# Nanobody substitutions against a probable nicotinate-nucleotide adenylyltransferase

The target was a probable nicotinate-nucleotide adenylyltransferase from Gammaproteobacteria.

Target sequence: MFAHRSNTTSQLTSATGILGGTFDPIHFGHLRTALDIRQGLGLHEIRILPCHIPGHRASPIEKTEHRLEMIRLAIDDEPGLLLDPRECEKDQTSYTVHTLLEMREELGPDHSICLIMGMDSFCTLPHWHRWQEILTLCNIIVAHRPGSHFGTQVPLSSLLSRCRISHPSMLLEQPAGGIWMQHATNIAISSTQIRQLISQRKSARYLLPDAVWNYIQANQLYQFNSLK

Starting nanobody, numbered sequentially along the chain: QVQLVESGGGLVQAGDSLRLSCAASGLISSFGIMGWFRQAPGREREFVASINWSGSTVYGTDSVKGRFAISRDNAKNTMYLQMNSLKPEDTAVYYCAAEDRVGPPEDFEYWGQGTQVTVSS

Structure prediction before any mutation:
Amino acid sequence: MFAHRSNTTSQLTSATGILGGTFDPIHFGHLRTALDIRQGLGLHEIRILPCHIPGHRASPIEKTEHRLEMIRLAIDDEPGLLLDPRECEKDQTSYTVHTLLEMREELGPDHSICLIMGMDSFCTLPHWHRWQEILTLCNIIVAHRPGSHFGTQVPLSSLLSRCRISHPSMLLEQPAGGIWMQHATNIAISSTQIRQLISQRKSARYLLPDAVWNYIQANQLYQFNSLK
Amino acid sequence: QVQLVESGGGLVQAGDSLRLSCAASGLISSFGIMGWFRQAPGREREFVASINWSGSTVYGTDSVKGRFAISRDNAKNTMYLQMNSLKPEDTAVYYCAAEDRVGPPEDFEYWGQGTQVTVSS
């Protein structure tokens, strides 16, 4: 129903955030980042978008199925978080520009697509395949820790001077081209720490949802022997 | 499983040079990115430099770019940071990091334990 239009209503229905990563496993650091950004910026949805793990890393195919299931369990009760498995359904590692092209085709030219990344990843943006096209396809949200000094040591200072937006509402008003620096609570949890705890036969409880922890135990994931 | 081990840190005088090394085991990917980060006491971790498999580089600031050079020996699975004209403000723990894929991970996946660099005036 569109009996009364407001910019606020259009903004709420037309913006999708993308949080990429390995999610091996997904944990509260990922989940809080996604939820804080969705709620704080008014995005309609956040898509959790796990990457393909290359087969030449002696990883079994079951790891992809397990990563996907752990994500499903983790977001089951949160309606604004969705799983987008498209990169995992490919037979090779996807370039982000190609994933964004697919998303733009799916969502249309006027839908705001917001690529979410951390500061460390943002600094490496010039390494990415066809990286200069990324802002033609999406906005970028850089989730960073309070007190970070972006303005003096960011390797992309020229890009920021042209594209950094001054107010987050602009993310809902344009389909692409803006960079927003979002202050987010950074929870010091990593998938590597979780895998290390489990390999040492220590509990990972309280670092990720109970459903995910129960799944890890039931399937004996990340056990000491499996890491050898 | 990837392990990263830094070496080459130490105590030097302002104006000196140091070369840091980061040996990686268990991982080689043509999509991989390796990088150096540093953290001084009481400050947030900051990006120093990164390098991809093909040798393309990114530097954190113009000051670092003019004094530091990142390089990579893919045959030895080792990354280097040549630090010239060191200043007291370069004092920090330097961390090696690596990522096995190209694109936006929210964090680098693998981190070393760090090596201390101290520059006295």

All structures and binding effects here were computed, not measured.

## Design 1: S29->T and S56->W

Put simply, S29->T with S56->W was predicted to make the binder stick far less tightly than the starting design. S29 in CDR1 had only grazed target H56, and S56 in CDR2 had grazed target H127. The variant had no reliable pose. A bulky tryptophan may have crowded the area around target H127, but neither substitution was tested alone. Both were dropped.

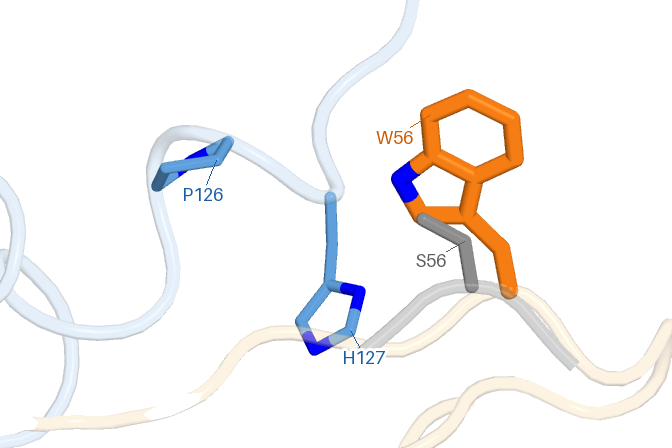
Binder S56->W beside target P126 and H127, with the old side chain gray, the new one orange and target residues blue. The close-ups each come from a single predicted structure, whose polar contacts are dashed; only those that persist from model to model count as bonds in the text.

## Design 2: E109->D

Given E109->D, the variant was expected to fall short of the starting design in binding. E109 in CDR3 had formed a salt bridge with target R195 and a backbone hydrogen bond to target T192. Aspartate kept the backbone bond but lost the salt bridge, instead packing against and hydrogen-bonding to target T22. The pose shifted, separating binder V58 from target P155 and binder R101 from target T22. The charge was unchanged, so the shorter reach probably mattered. E109 stayed.

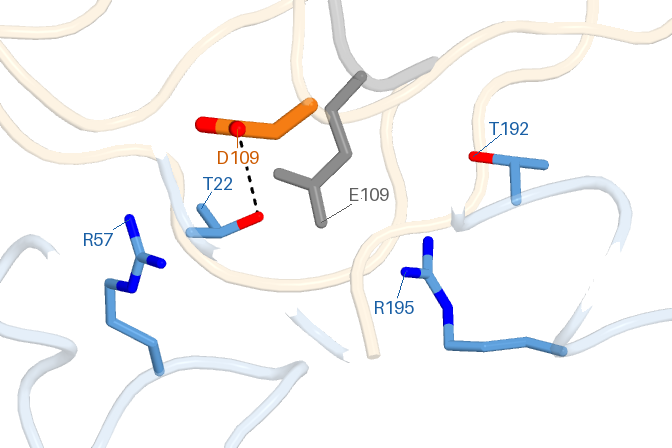
Binder E109->D with target T22, R57, T192 and R195.

## Design 3: S50->G and V102->L

With S50->G and V102->L in place, predicted binding was far weaker than for the starting design. S50 in CDR2 had rested against target H127 and hydrogen-bonded to it through side chain and backbone, whereas V102 in CDR3 had no consistent partner. No dependable pose emerged. Losing the serine was the more obvious suspect, though this pair alone could not establish that. Neither was kept.

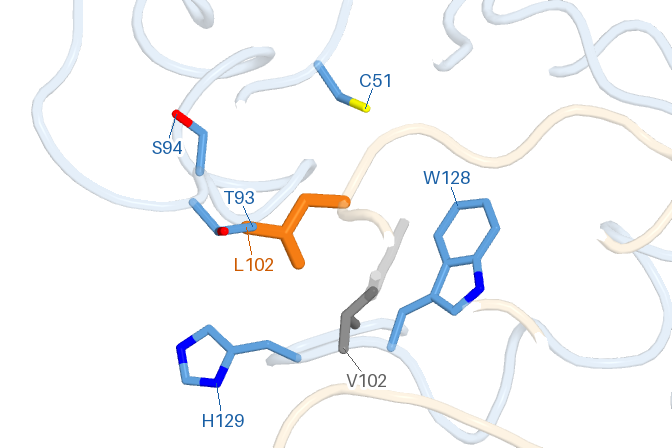
Binder V102->L, overlaid on the earlier design's pose, with target C51, T93, S94, W128 and H129.

## Design 4: S50->G

The modelled grip of the S50->G variant loosened sharply relative to the starting design. Again no trustworthy pose formed, so this substitution was damaging even without V102->L. Glycine removed the hydroxyl that had bonded to target H127, and may also have made the backbone too flexible. The starting design remained the best design so far.

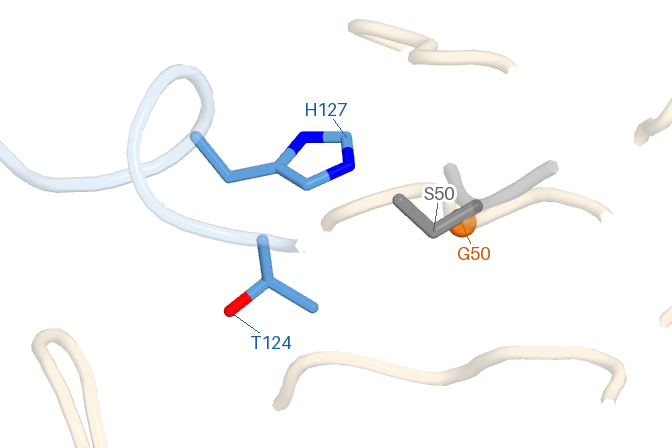
Binder S50->G with target T124 and H127.

## Design 5: D100->F and E106->G

Once given D100->F and E106->G, the binder was predicted to bind better than the starting design. In CDR3, D100 had lacked a stable contact, while F100 packed against target I53 and P60, a nonpolar patch suited to an aromatic ring. E106 had hydrogen-bonded to target H30. G106 instead formed a backbone-to-backbone bond with target G20 and a backbone bond to target S121, plausibly because having no side chain let the loop approach closely.

The pose shifted. Binder Q1 reached target R195, binder R101 moved from target T22 to T93, and binder V58 left target P126 and P155. The credit could not be divided, and both substitutions were carried forward.

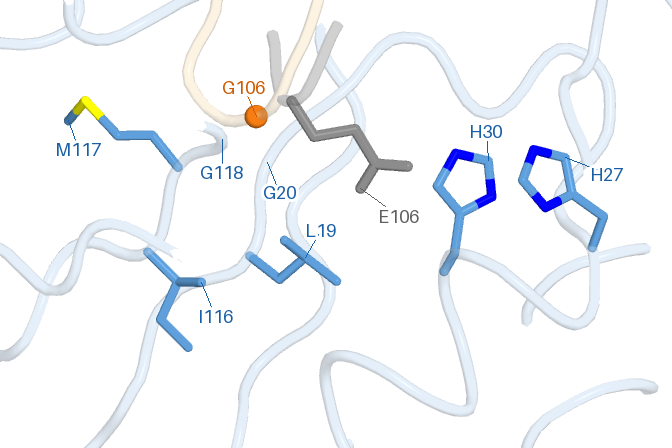
Binder E106->G with target L19, G20, H27, H30, I116, M117 and G118.

## Design 6: G103->D

Under G103->D, the predicted interaction was favoured over that of design 5. G103 in CDR3 had offered target T96 only a backbone hydrogen bond. Aspartate bonded to that threonine's backbone and side chain, and packed against target W128. A short carboxylate accepts hydrogen bonds well, which probably helped anchor the loop.

Binder E44, P104 and F108 also gained packing on target S148, W128 and S121, respectively, although binder Q1 and E109 lost some hydrogen bonds. This became the best design so far.

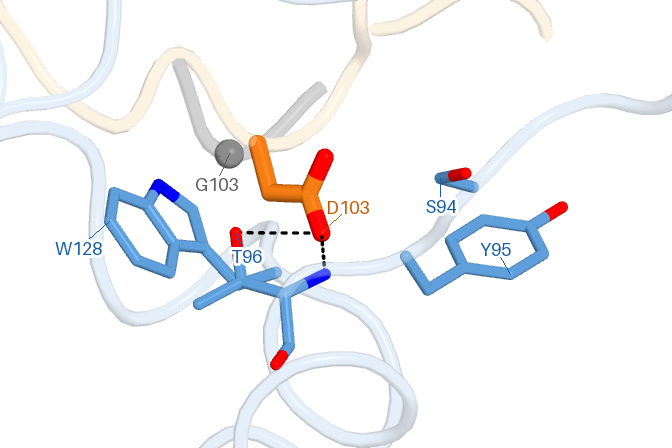
Binder G103->D with target S94, Y95, T96 and W128.

## Design 7: S50->F and Y59->A

Put simply, S50->F with Y59->A made the modelled binder stick less tightly than design 6. In CDR2, F50 packed against target T124 and H127 but gave up the serine's hydrogen bonds to H127. Position 59 only brushed target Q153, before and after. Binder G60 lost its backbone bond with target Q153, while new bonds appeared from binder E109, Y110 and Q113. Together with the glycine result, this suggested that position 50 needed its hydroxyl, though Y59->A may have contributed. Both were discarded.

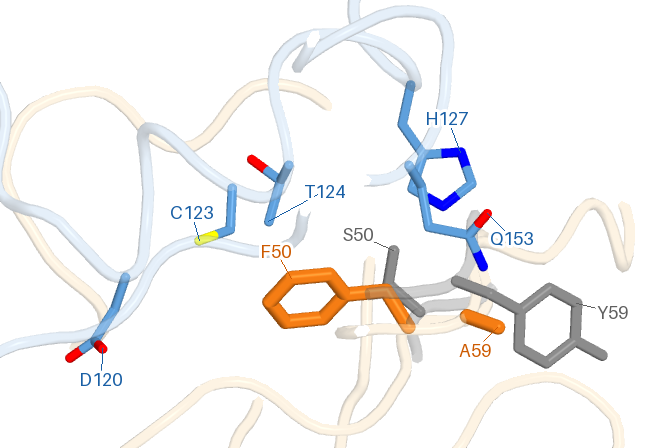
Binder S50->F and Y59->A with target D120, C123, T124, H127 and Q153.

## Design 8: F108->K

Given F108->K, the variant was expected to fall far short of design 6 in binding. F108 in CDR3 had covered target D120, S121 and T124. Lysine touched only D120 and formed no salt bridge with it. Binder P104 also lost target W128, and binder G106 lost its backbone bond with target G118. A flexible, charged chain apparently could not replace the broad ring, even next to an acidic residue. F108 stayed.

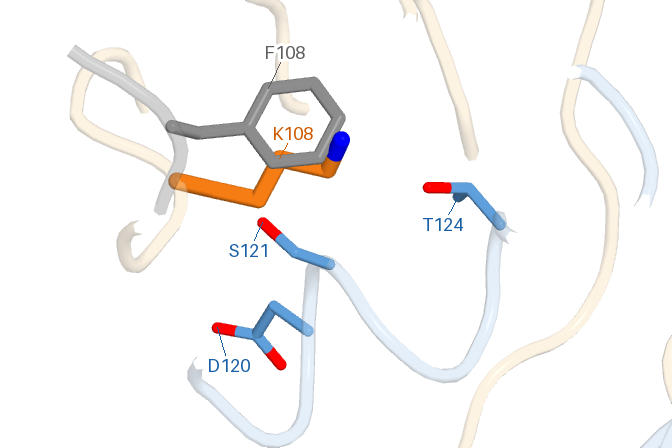
Binder F108->K with target D120, S121 and T124.

## Design 9: G32->W and I33->S

With G32->W and I33->S in place, computed binding was much weaker than for design 6. In CDR1, I33 had packed against target T124 and H127, and the smaller, polar serine held neither. Position 32 had no lasting contact as glycine or tryptophan. Binder W111 also came away from target D120. Lost nonpolar packing was a plausible cause, but the tryptophan could also have distorted the loop. Neither was retained.

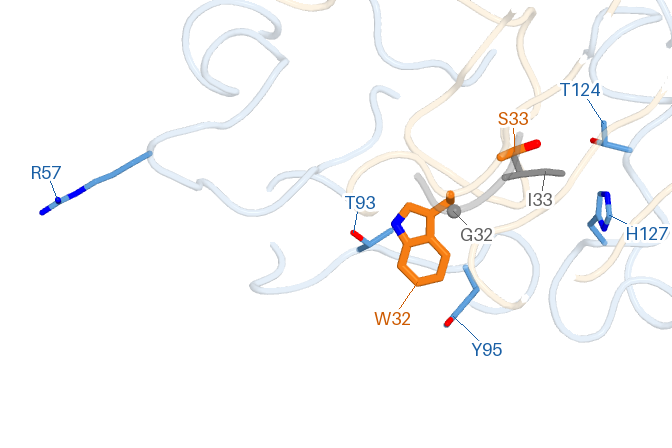
Binder I33->S and G32->W with target R57, T93, Y95, T124 and H127.

## Design 10: F108->Y and E109->K

The predicted grip of the variant carrying F108->Y and E109->K loosened greatly compared with design 6. No credible pose was found. Tyrosine added a hydroxyl to the ring that had lain against target D120, S121 and T124. Lysine reversed the charge of a residue that had packed on target T22 and hydrogen-bonded to target S191 and T192. Repulsion from nearby target R195 was possible, but the effects could not be separated. Both were rejected.

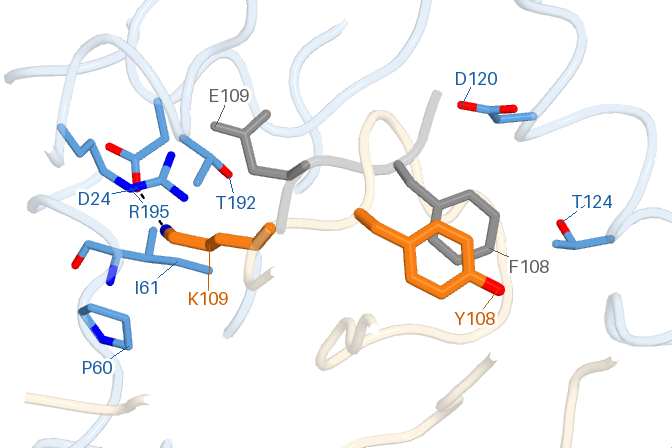
Binder E109->K and F108->Y with target D24, P60, I61, D120, T124, T192 and R195.

## Design 11: S56->A and F108->V

Once given S56->A and F108->V, the binder was predicted to bind worse than design 6. Position 56 still just skimmed target H127. V108 kept target D120 but lost S121 and T124, and binder D107 lost its bond to the backbone of target S121. Valine was nonpolar but probably too small to cover this surface, although its effect was not isolated. Design 6 remained the best design so far.

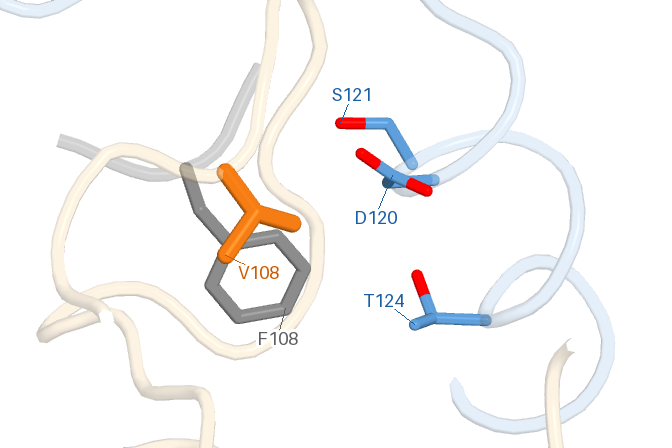
Binder F108->V with target D120, S121 and T124.

## Design 12: G32->L and R101->K

Under G32->L and R101->K, the modelled interaction was disfavoured relative to design 6. L32 found no regular partner. In CDR3, K101 preserved the arginine's salt bridge with target E87, packing on target C51 and bond to the backbone of target S94, and it also packed on target T93. However, it lost the hydrogen bond to target T96, and binder F108 slipped off target S121. Arginine's wider spread of hydrogen-bond donors may have suited this site better, though the leucine could share the blame. Neither was kept.

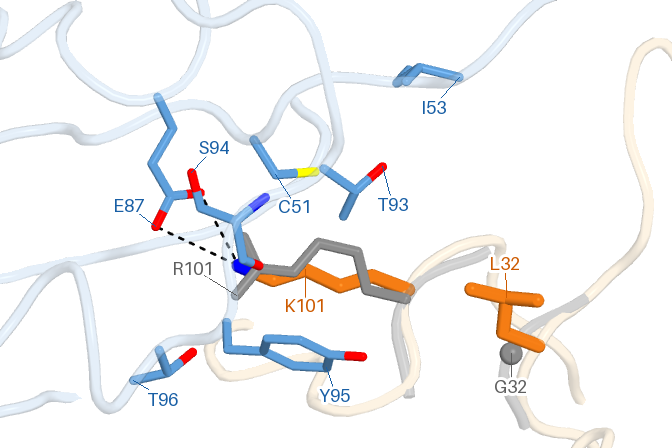
Binder R101->K and G32->L with target C51, I53, E87, T93, S94, Y95 and T96.

## Design 13: F31->E and N52->L

Put simply, F31->E with N52->L was predicted to make the binder stick less tightly than design 6. F31 in CDR1 had no steady partner, and glutamate scarcely reached target T93. L52 in CDR2 packed against target H127, as asparagine had. Binder G60, P104 and G106 lost backbone bonds to target Q153, S121 and G118, respectively, but contacts at the substituted positions did not explain why. Both were dropped.

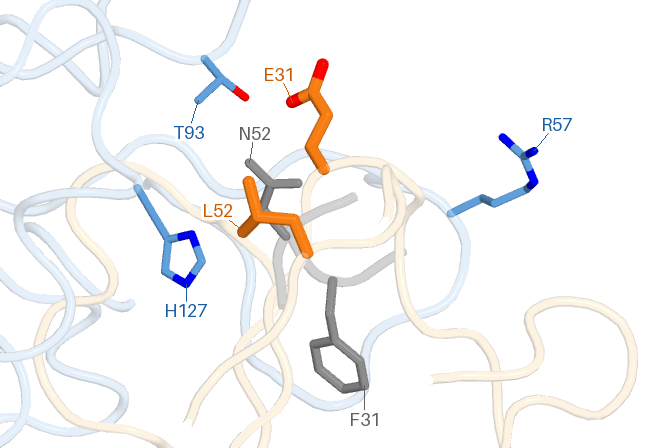
Binder N52->L and F31->E with target R57, T93 and H127.

## Design 14: N52->T and V58->I

Given N52->T and V58->I, the variant was expected to surpass design 6 in binding. In CDR2, T52 maintained the packing on target H127. V58 had touched only that histidine, whereas the longer isoleucine also reached target T124 and P126.

Binder S56 gained a hydrogen bond to target H127, and binder E109 bonded to the backbone of target T22 and F23. Backbone bonds from binder S50 and G60 to target H127 and Q153, respectively, were lost. Broader nonpolar coverage plausibly helped, but neither substitution was isolated. Both were kept.

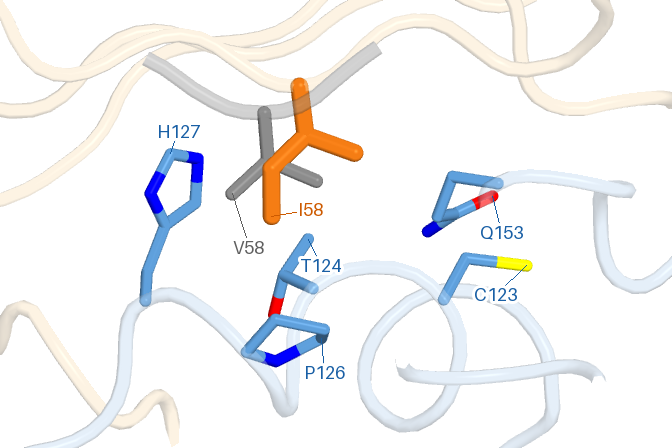
Binder V58->I with target C123, T124, P126, H127 and Q153.

## The resulting nanobody

Design 14 was the best overall, combining N52->T, V58->I, D100->F, G103->D and E106->G. It had a confidently modelled interface and was predicted to bind far better than the starting design.

Final sequence: QVQLVESGGGLVQAGDSLRLSCAASGLISSFGIMGWFRQAPGREREFVASITWSGSTIYGTDSVKGRFAISRDNAKNTMYLQMNSLKPEDTAVYYCAAEFRVDPPGDFEYWGQGTQVTVSS

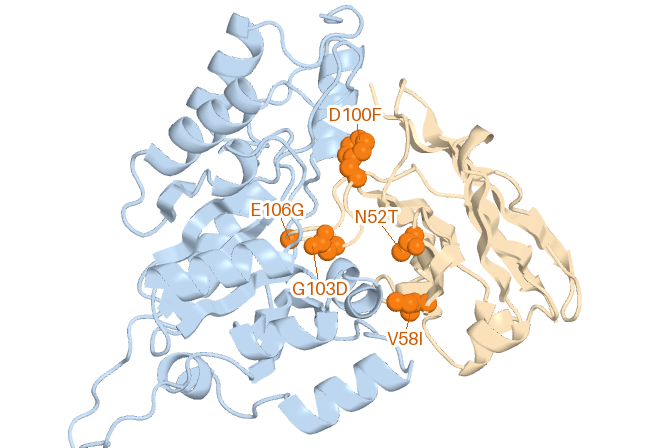
The final complex, with the target pale blue, the binder pale orange and side chains differing from the start as orange spheres.

## What this target wants from a binder

Around target T124, P126 and H127, the predictions favoured nonpolar packing from binder I33 and I58, alongside small polar residues at 50, 52 and 56. Binder framework residues E44 and R45 supplied salt bridges to target R145 and D120, respectively, but were never varied.

In CDR3, the predictions favoured an aromatic F100 against target I53, R101 paired with target E87, and D103 bonding to target T96. They also favoured glycine at 106 against the target backbone, phenylalanine at 108 across target D120, S121 and T124, and glutamate's reach at 109 near target T22. The evidence for several of these came only from paired substitutions.

The clearest things to avoid, by prediction, were glycine at binder position 50, lysine at 108 and aspartate at 109. Bulky residues at 32 or 56 appeared only in weaker paired variants, making them suspect rather than individually ruled out.